Mutating an antibody Fv against a KTSC domain-containing protein

The target, a KTSC domain-containing protein from Eubacteriales: MEDINKKFFVQDIPCTIQLQVHQWKVVFSYNGEVVCLKICREGALPEYYVRTAAEWMVEEYLEDRRFEELCQSMS

The starting antibody Fv: VH: QVQLVQSGAEVRKPGASVKVSCKASGDSYTNYILSWVRQAPGQGLEWMGSIYTGTGRAAYAQKFQGRVTITADESTSTAYMELSSLRSEDTAIYYCARALHGDFAMGSWGKGTLVTVSS VL: DIQMTQSPSTLSASIGDRVTITCRASEGVYDDLAWYQQKPGKAPKLLIYKADTLQSGAPSRFSGSGSGTDFTLTISSLQPDDFATYYCQQYDKFPYTFGGGTKLEIK

The site is mostly helical. It has an acidic stretch (Glu59, Glu60, Glu63, Asp64 and Glu68), the basic Arg66, and a hydrophobic patch formed by Phe67, Leu70, Cys71 and Met74. Trp56, Ser73, Val10 and Gln11 complete it. Antibody residues are marked HC for the heavy chain or LC for the light chain and numbered sequentially along each, while unmarked residues belong to the target.

Every effect described here comes from scoring the interface of a predicted structure, so neither structures nor outcomes are measured. Each variant is compared with the baseline, the best design up to that point.

HC Gly102Leu, in CDR-H3, is predicted to boost binding. Glycine only brushes Gln11 and Glu63. Leucine lies against Gln11, Glu59 and Glu63, and its backbone forms hydrogen bonds with Gln11 and Glu63. Even polar side chains have nonpolar stems, and leucine probably fills the space beside them while steadying the loop. This variant becomes the baseline.

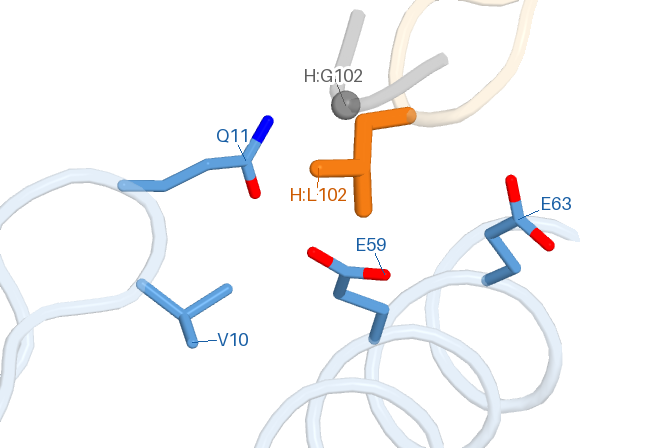
HC Gly102Leu beside Val10, Gln11, Glu59 and Glu63, with the old side chain in gray, the new one in orange and target residues in blue. The close-ups each come from a single predicted structure, whose polar contacts are dashed; only those that persist from model to model count as bonds in the text.

HC Ser50Glu, in CDR-H2, scores far below the baseline. The small serine sits against Phe67, whereas with glutamate the model finds no reliable arrangement for the complex. A longer, charged side chain would likely be crowded and stripped of water beside this ring. HC Ser50 stays.

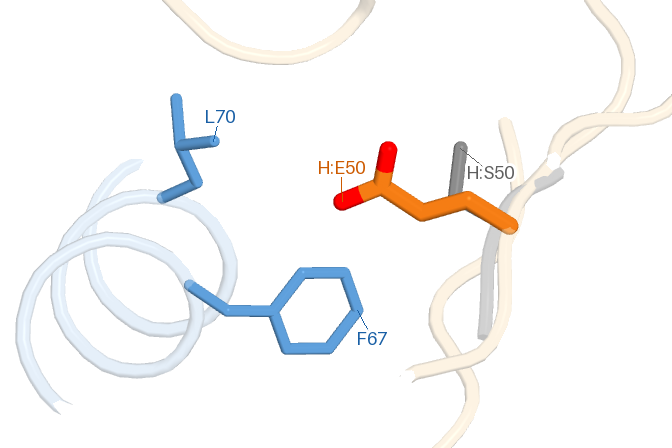
HC Ser50Glu placed on the baseline's pose, near Phe67 and Leu70.

LC Asp92Ser, in CDR-L3, leaves predicted binding about the same. Aspartate makes a salt bridge and a backbone hydrogen bond with Arg66, while serine merely grazes Leu70. The hydrogen bond from HC His101 to Glu63 also goes. Exposed polar contacts compete with water, which may be why these losses cost so little. The baseline is unchanged.

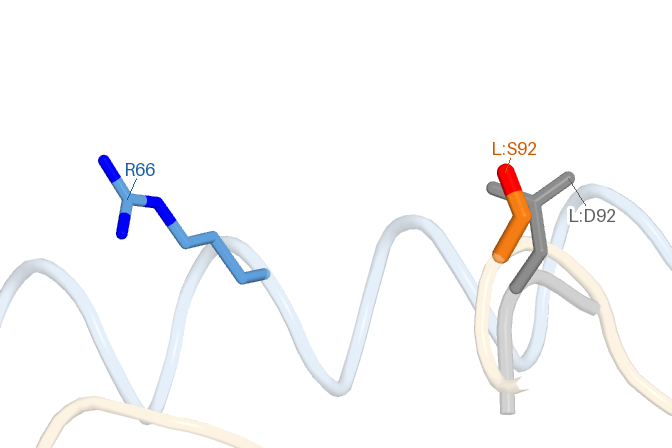
LC Asp92Ser beside Arg66.

With HC Tyr52Ala, in CDR-H2, the Fv is less likely to bind, by the model. Tyrosine covers Asp64 and Phe67, but alanine reaches only Phe67. The position appears to need a side chain long enough to extend toward the acidic stretch, and the mutation is dropped.

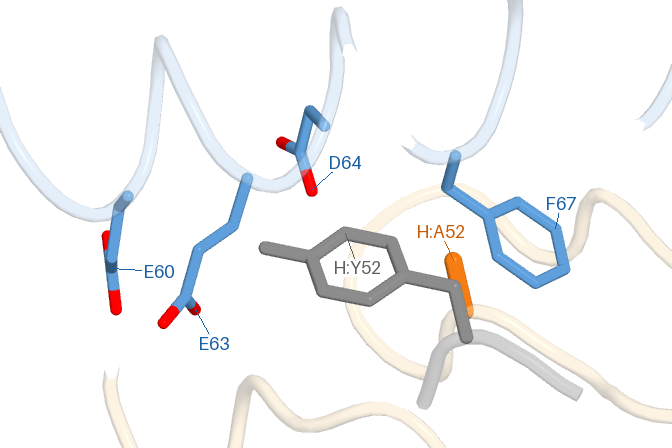
HC Tyr52Ala with Glu60, Glu63, Asp64 and Phe67.

HC Ile33Val + HC Arg57Lys is predicted to stabilize the complex. In CDR-H1, valine touches Phe67 as isoleucine does. In CDR-H2, lysine keeps arginine's salt bridge to Glu68 and its packing against Phe67 and Cys71. HC Tyr29 loses contact with Trp56. These contacts do not explain the gain, and neither mutation can be credited alone. Both enter the baseline.

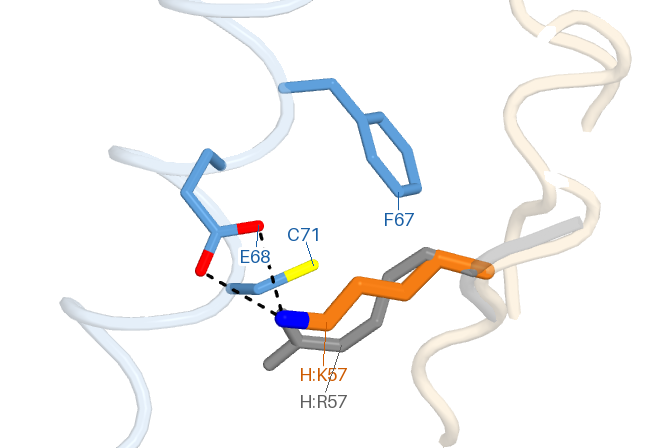
HC Arg57Lys with Phe67, Glu68 and Cys71.

HC Val33Ile + HC His101Tyr + LC Tyr96Phe is predicted to diminish binding sharply. The restored isoleucine still meets Phe67, and the phenylalanine in CDR-L3 still meets Leu70. In CDR-H3, histidine hydrogen-bonds to both Glu59 and Glu63, but tyrosine holds only Glu59. HC Phe104 also loses its contacts with Glu63 and Phe67, and LC Asp32 its salt bridge to Arg66. The spread of losses suggests a shift in the central loop, though the responsible mutation is unknown. None is kept.

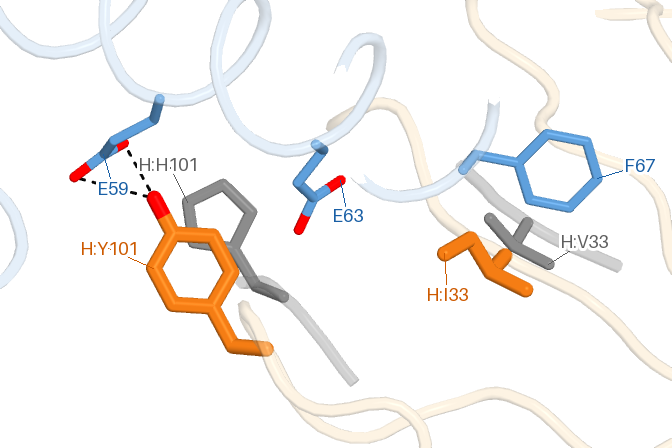
HC His101Tyr and HC Val33Ile with Glu59, Glu63 and Phe67.

HC Ala59Leu + LC Phe94His makes the Fv much less likely to bind, by the model. In the baseline, the CDR-H2 alanine lightly touches Cys71 and Met74. LC Phe94, in CDR-L3, rests on Phe67, Leu70, Cys71 and Met74, with a backbone hydrogen bond to Ser73. The variant has no dependable pose. Leucine may crowd the patch, or histidine may be too polar for it, and both are discarded.

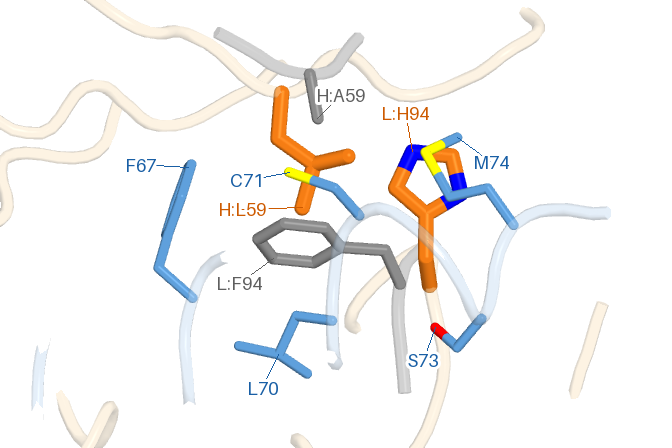
LC Phe94His and HC Ala59Leu placed on the baseline's pose, with Phe67, Leu70, Cys71, Ser73 and Met74.

HC Leu102Thr + LC Phe94Val is predicted to destabilize the complex severely. The original residues anchor opposite ends of the site, one at Gln11, Glu59 and Glu63 and the other on the hydrophobic patch. Both replacements are shorter and branch close to the backbone, so they may fail to reach those surfaces. The model cannot place the Fv with confidence, and the baseline stands.

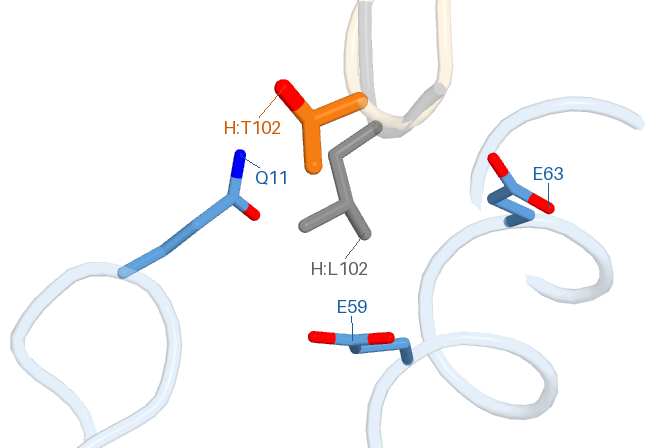
HC Leu102Thr placed on the baseline's pose, with Gln11, Glu59 and Glu63.

LC Asp32Tyr, in CDR-L1, scores about level with the baseline. Aspartate's salt bridge to Arg66 gives way to tyrosine packing against the same residue, and the bridge from LC Asp92 disappears too. Aromatic rings can lie favorably against arginine, so the new contact may compensate, or the bridges may contribute little. The mutation is not carried forward.

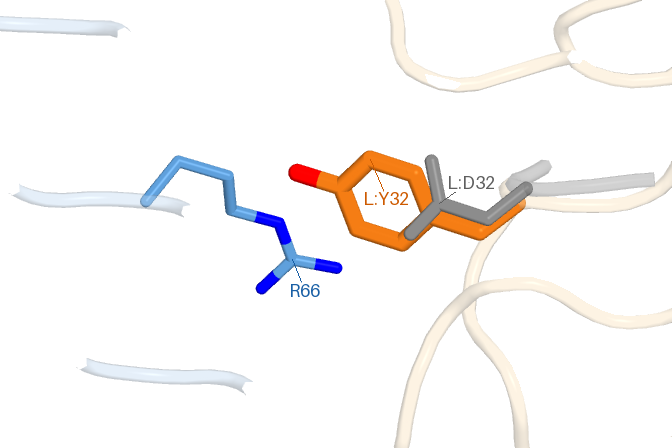
LC Asp32Tyr beside Arg66.

HC Tyr52Arg + LC Phe94Leu + LC Tyr96Gln has little net effect on predicted binding. Arginine retains tyrosine's packing on Glu63 and Phe67 and adds salt bridges to Glu63 and Asp64. Leucine keeps Leu70, Cys71 and Met74 but gives up Phe67 and the bond to Ser73. Glutamine loses tyrosine's contact with Leu70 and finds no lasting partner.

Elsewhere, HC Tyr29 regains Trp56, HC Asn31 bonds to Asp64 and HC Leu102 reaches Val10, while HC His101 lets go of Glu59 and HC Phe104 of Glu63. Gains and losses seem to cancel, and the baseline remains in place.

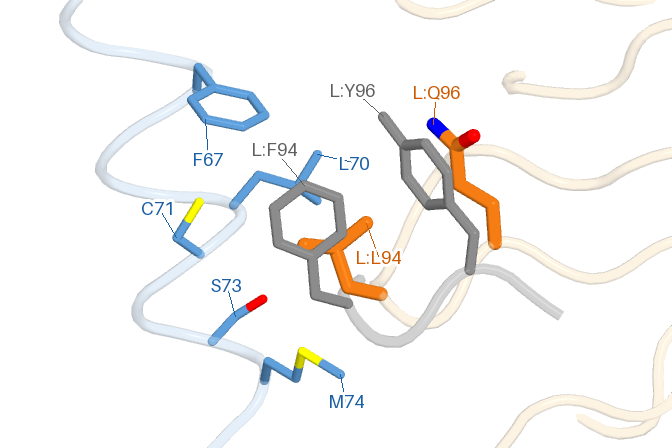
LC Phe94Leu and LC Tyr96Gln with Phe67, Leu70, Cys71, Ser73 and Met74.

HC Val33Glu + HC Tyr52His + LC Tyr91Phe falls far below the baseline in score. Before mutation, the valine touches Phe67, HC Tyr52 spans Glu63, Asp64 and Phe67, and LC Tyr91, in CDR-L3, bonds to Arg66 through its backbone. Afterward, no trustworthy complex emerges. A negative charge against Phe67, amid an acidic surface, is a plausible cause, but the other mutations may contribute. All are rejected.

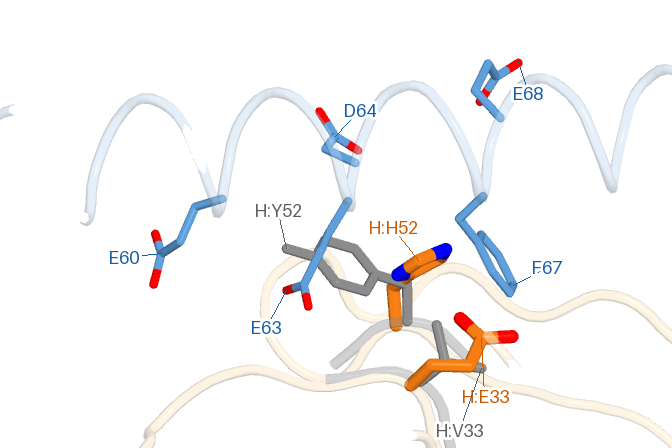
HC Tyr52His and HC Val33Glu placed on the baseline's pose, with Glu60, Glu63, Asp64, Phe67 and Glu68.

For HC Asn31Lys + HC Val33Trp, both in CDR-H1, the model predicts greatly diminished binding. The baseline's asparagine hydrogen-bonds to Glu60 and its valine fits against Phe67, but the variant's pose is too uncertain to read. Lysine could in principle pair with Glu60, so the bulk of tryptophan is the more obvious suspect, although it is not tested alone. Neither is adopted.

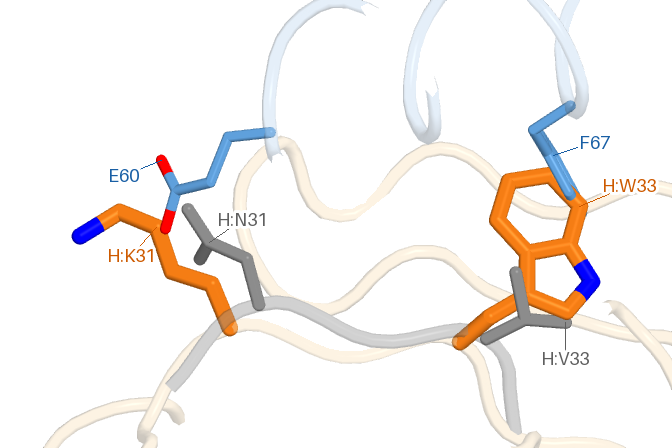
HC Val33Trp and HC Asn31Lys placed on the baseline's pose, with Glu60 and Phe67.

HC Phe104Tyr + LC Phe94His is predicted to destabilize the complex strongly. HC Phe104, in CDR-H3, nestles among Glu63, Arg66, Phe67 and Leu70, and LC Phe94 covers the adjoining patch. Both mutations put polar atoms into these contacts, where hydrogen-bond partners may be lacking, and no convincing pose results. Since LC Phe94His also appears in an earlier low-scoring variant, the cost of the tyrosine itself is unclear. The baseline is retained.

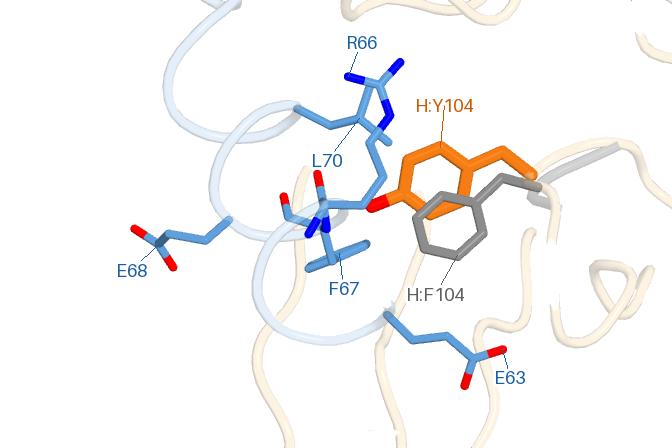
HC Phe104Tyr placed on the baseline's pose, with Glu63, Arg66, Phe67, Glu68 and Leu70.

LC Phe94Trp on its own scores far below the baseline. Phenylalanine fits against Phe67, Leu70, Cys71 and Met74, yet tryptophan leaves the model unsure where the Fv sits. Aromatic character is apparently not enough, and the larger ring system probably exceeds the available space. It is set aside.

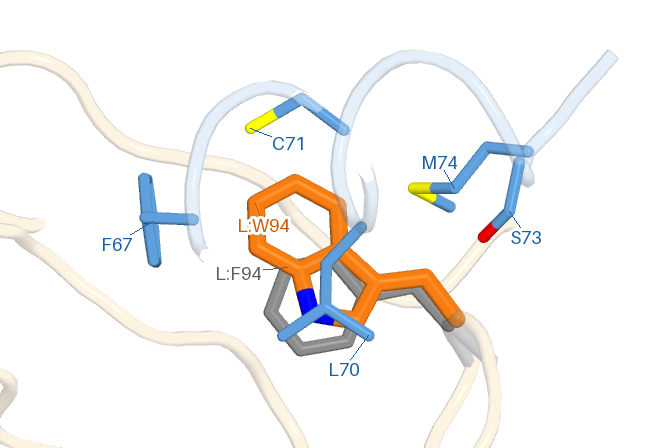
LC Phe94Trp placed on the baseline's pose, with Phe67, Leu70, Cys71, Ser73 and Met74.

With LC Phe94Asn, binding becomes far less likely, by the model. Phenylalanine's contacts with the patch give way to an unreliable pose. A short, polar amide is a poor partner for leucine and methionine, so this result and the tryptophan result together suggest a need for a nonpolar side chain of moderate size. Asparagine is not kept.

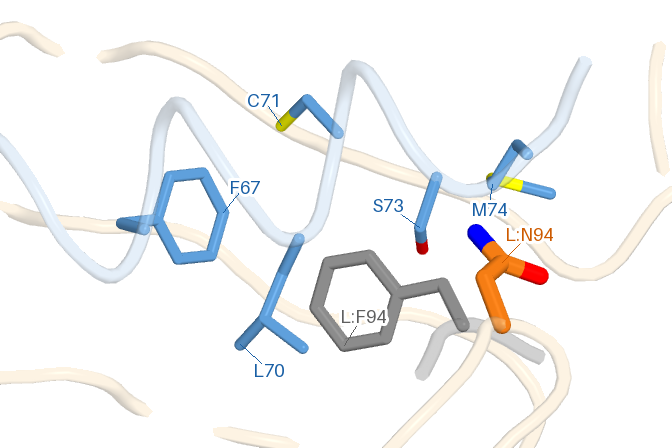
LC Phe94Asn placed on the baseline's pose, with Phe67, Leu70, Cys71, Ser73 and Met74.

HC Ser50Trp + HC Leu102Asp is predicted to diminish binding drastically. Tryptophan replaces a small residue lying against Phe67, and aspartate brings negative charge to where leucine rests on Glu59 and Glu63. Crowding, repulsion or both could explain why the model settles on no clear complex. The baseline stays as it is.

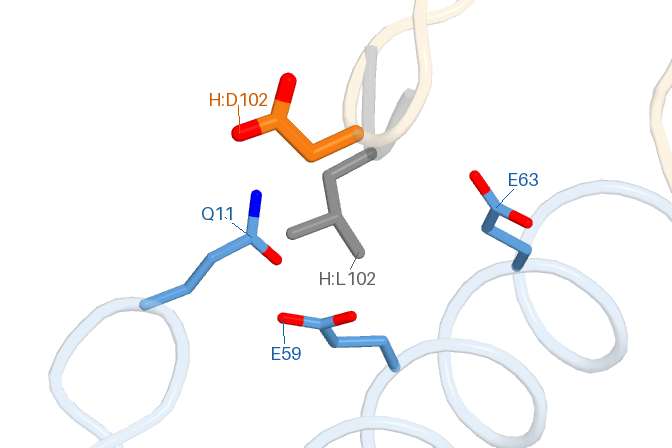
HC Leu102Asp placed on the baseline's pose, with Gln11, Glu59 and Glu63.

HC Tyr52Arg + HC Thr55Ser + LC Phe94Leu scores above the baseline. Arginine packs against Glu63, Asp64 and Phe67 as tyrosine does, and adds salt bridges to both acids. Serine, in CDR-H2, drops threonine's faint contact with Asp64. Leucine gives up Phe67 but keeps Leu70, Cys71, Met74 and the backbone bond to Ser73. HC Asn31 gains a hydrogen bond to Asp64, while LC Asp32 and LC Asp92 lose their polar links to Arg66.

Better charge matching is a plausible source of the gain, although no mutation is isolated. The earlier variant with the same arginine and leucine only draws level, so the difference lies in keeping LC Tyr96, adding HC Ser55, or both. All three mutations enter the baseline.

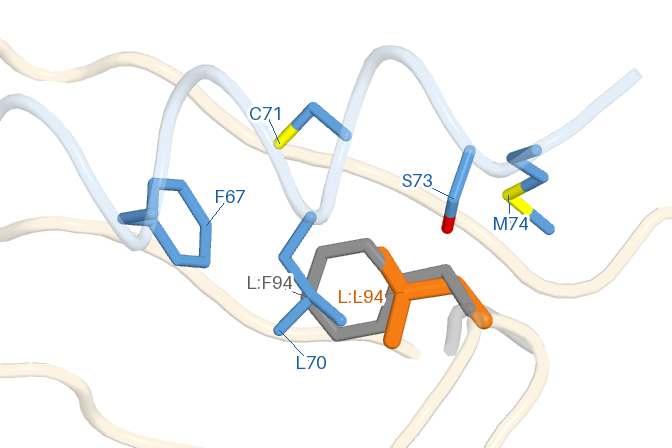
LC Phe94Leu with Phe67, Leu70, Cys71, Ser73 and Met74.

HC His101Phe + LC Leu94Val is predicted to destabilize the complex markedly. Phenylalanine cannot make histidine's side-chain hydrogen bonds to Glu59 and Glu63, and valine may be too short to cover Leu70, Cys71 and Met74 as leucine does. No credible pose is found, and the two effects cannot be separated. Both mutations are discarded.

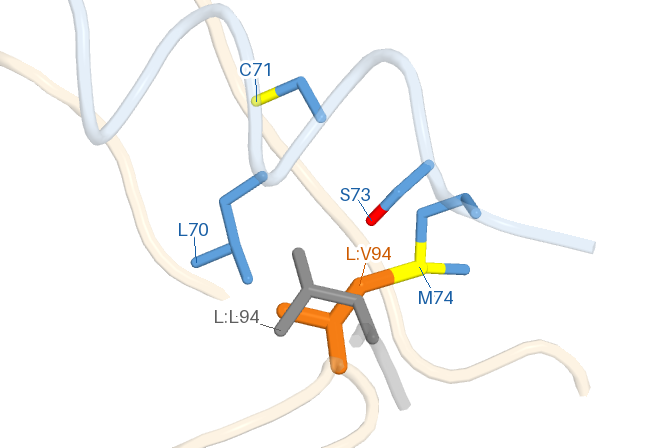
LC Leu94Val placed on the baseline's pose, with Leu70, Cys71, Ser73 and Met74.

The best design therefore carries HC Ile33Val + HC Tyr52Arg + HC Thr55Ser + HC Arg57Lys + HC Gly102Leu + LC Phe94Leu. It scores far above the starting Fv, and its interface is predicted with confidence.

Its sequence: VH: QVQLVQSGAEVRKPGASVKVSCKASGDSYTNYVLSWVRQAPGQGLEWMGSIRTGSGKAAYAQKFQGRVTITADESTSTAYMELSSLRSEDTAIYYCARALHLDFAMGSWGKGTLVTVSS VL: DIQMTQSPSTLSASIGDRVTITCRASEGVYDDLAWYQQKPGKAPKLLIYKADTLQSGAPSRFSGSGSGTDFTLTISSLQPDDFATYYCQQYDKLPYTFGGGTKLEIK

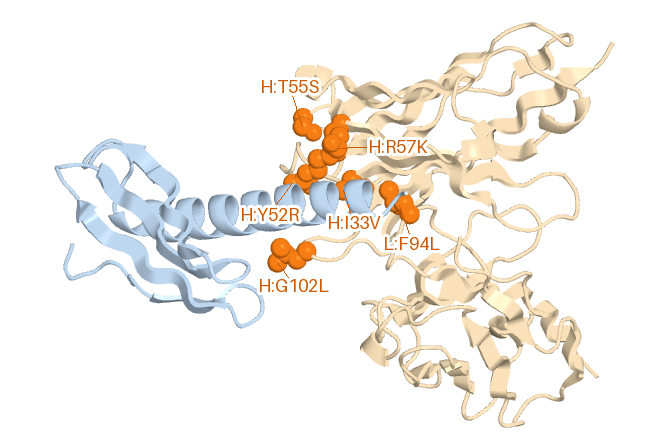
The whole complex, with the target in pale blue, the Fv in pale orange and the side chains that differ from the start as orange spheres.

The predictions favor a binder that covers the hydrophobic patch closely and meets the neighboring acids with positive charges and hydrogen-bond donors. Around Phe67, they favor compact, uncharged residues such as HC Val33 and HC Ser50, together with the ring of HC Phe104. Leu70, Cys71 and Met74 suit leucine or phenylalanine at LC position 94, with LC Tyr96 on Leu70 and HC Trp47 and LC Pro95 on Met74.

Along the acidic stretch, the preferred design pairs HC Arg52 with Glu63 and Asp64, and HC Lys57 with Glu68. HC Asn31 hydrogen-bonds to Glu60 and Asp64, and HC His101 to Glu59 and Glu63. HC Leu102, the only mutation predicted to help when made alone, fills the space by Val10, Gln11, Glu59 and Glu63. The light chain's salt bridges to Arg66 appear dispensable.

The clearest things to avoid, by the model, are glutamate at HC position 50, alanine at HC position 52, and tryptophan or asparagine at LC position 94. Combined mutations also argue, less directly, against added bulk or negative charge beside Phe67, against replacing HC His101, and against short or acidic substitutes for HC Leu102.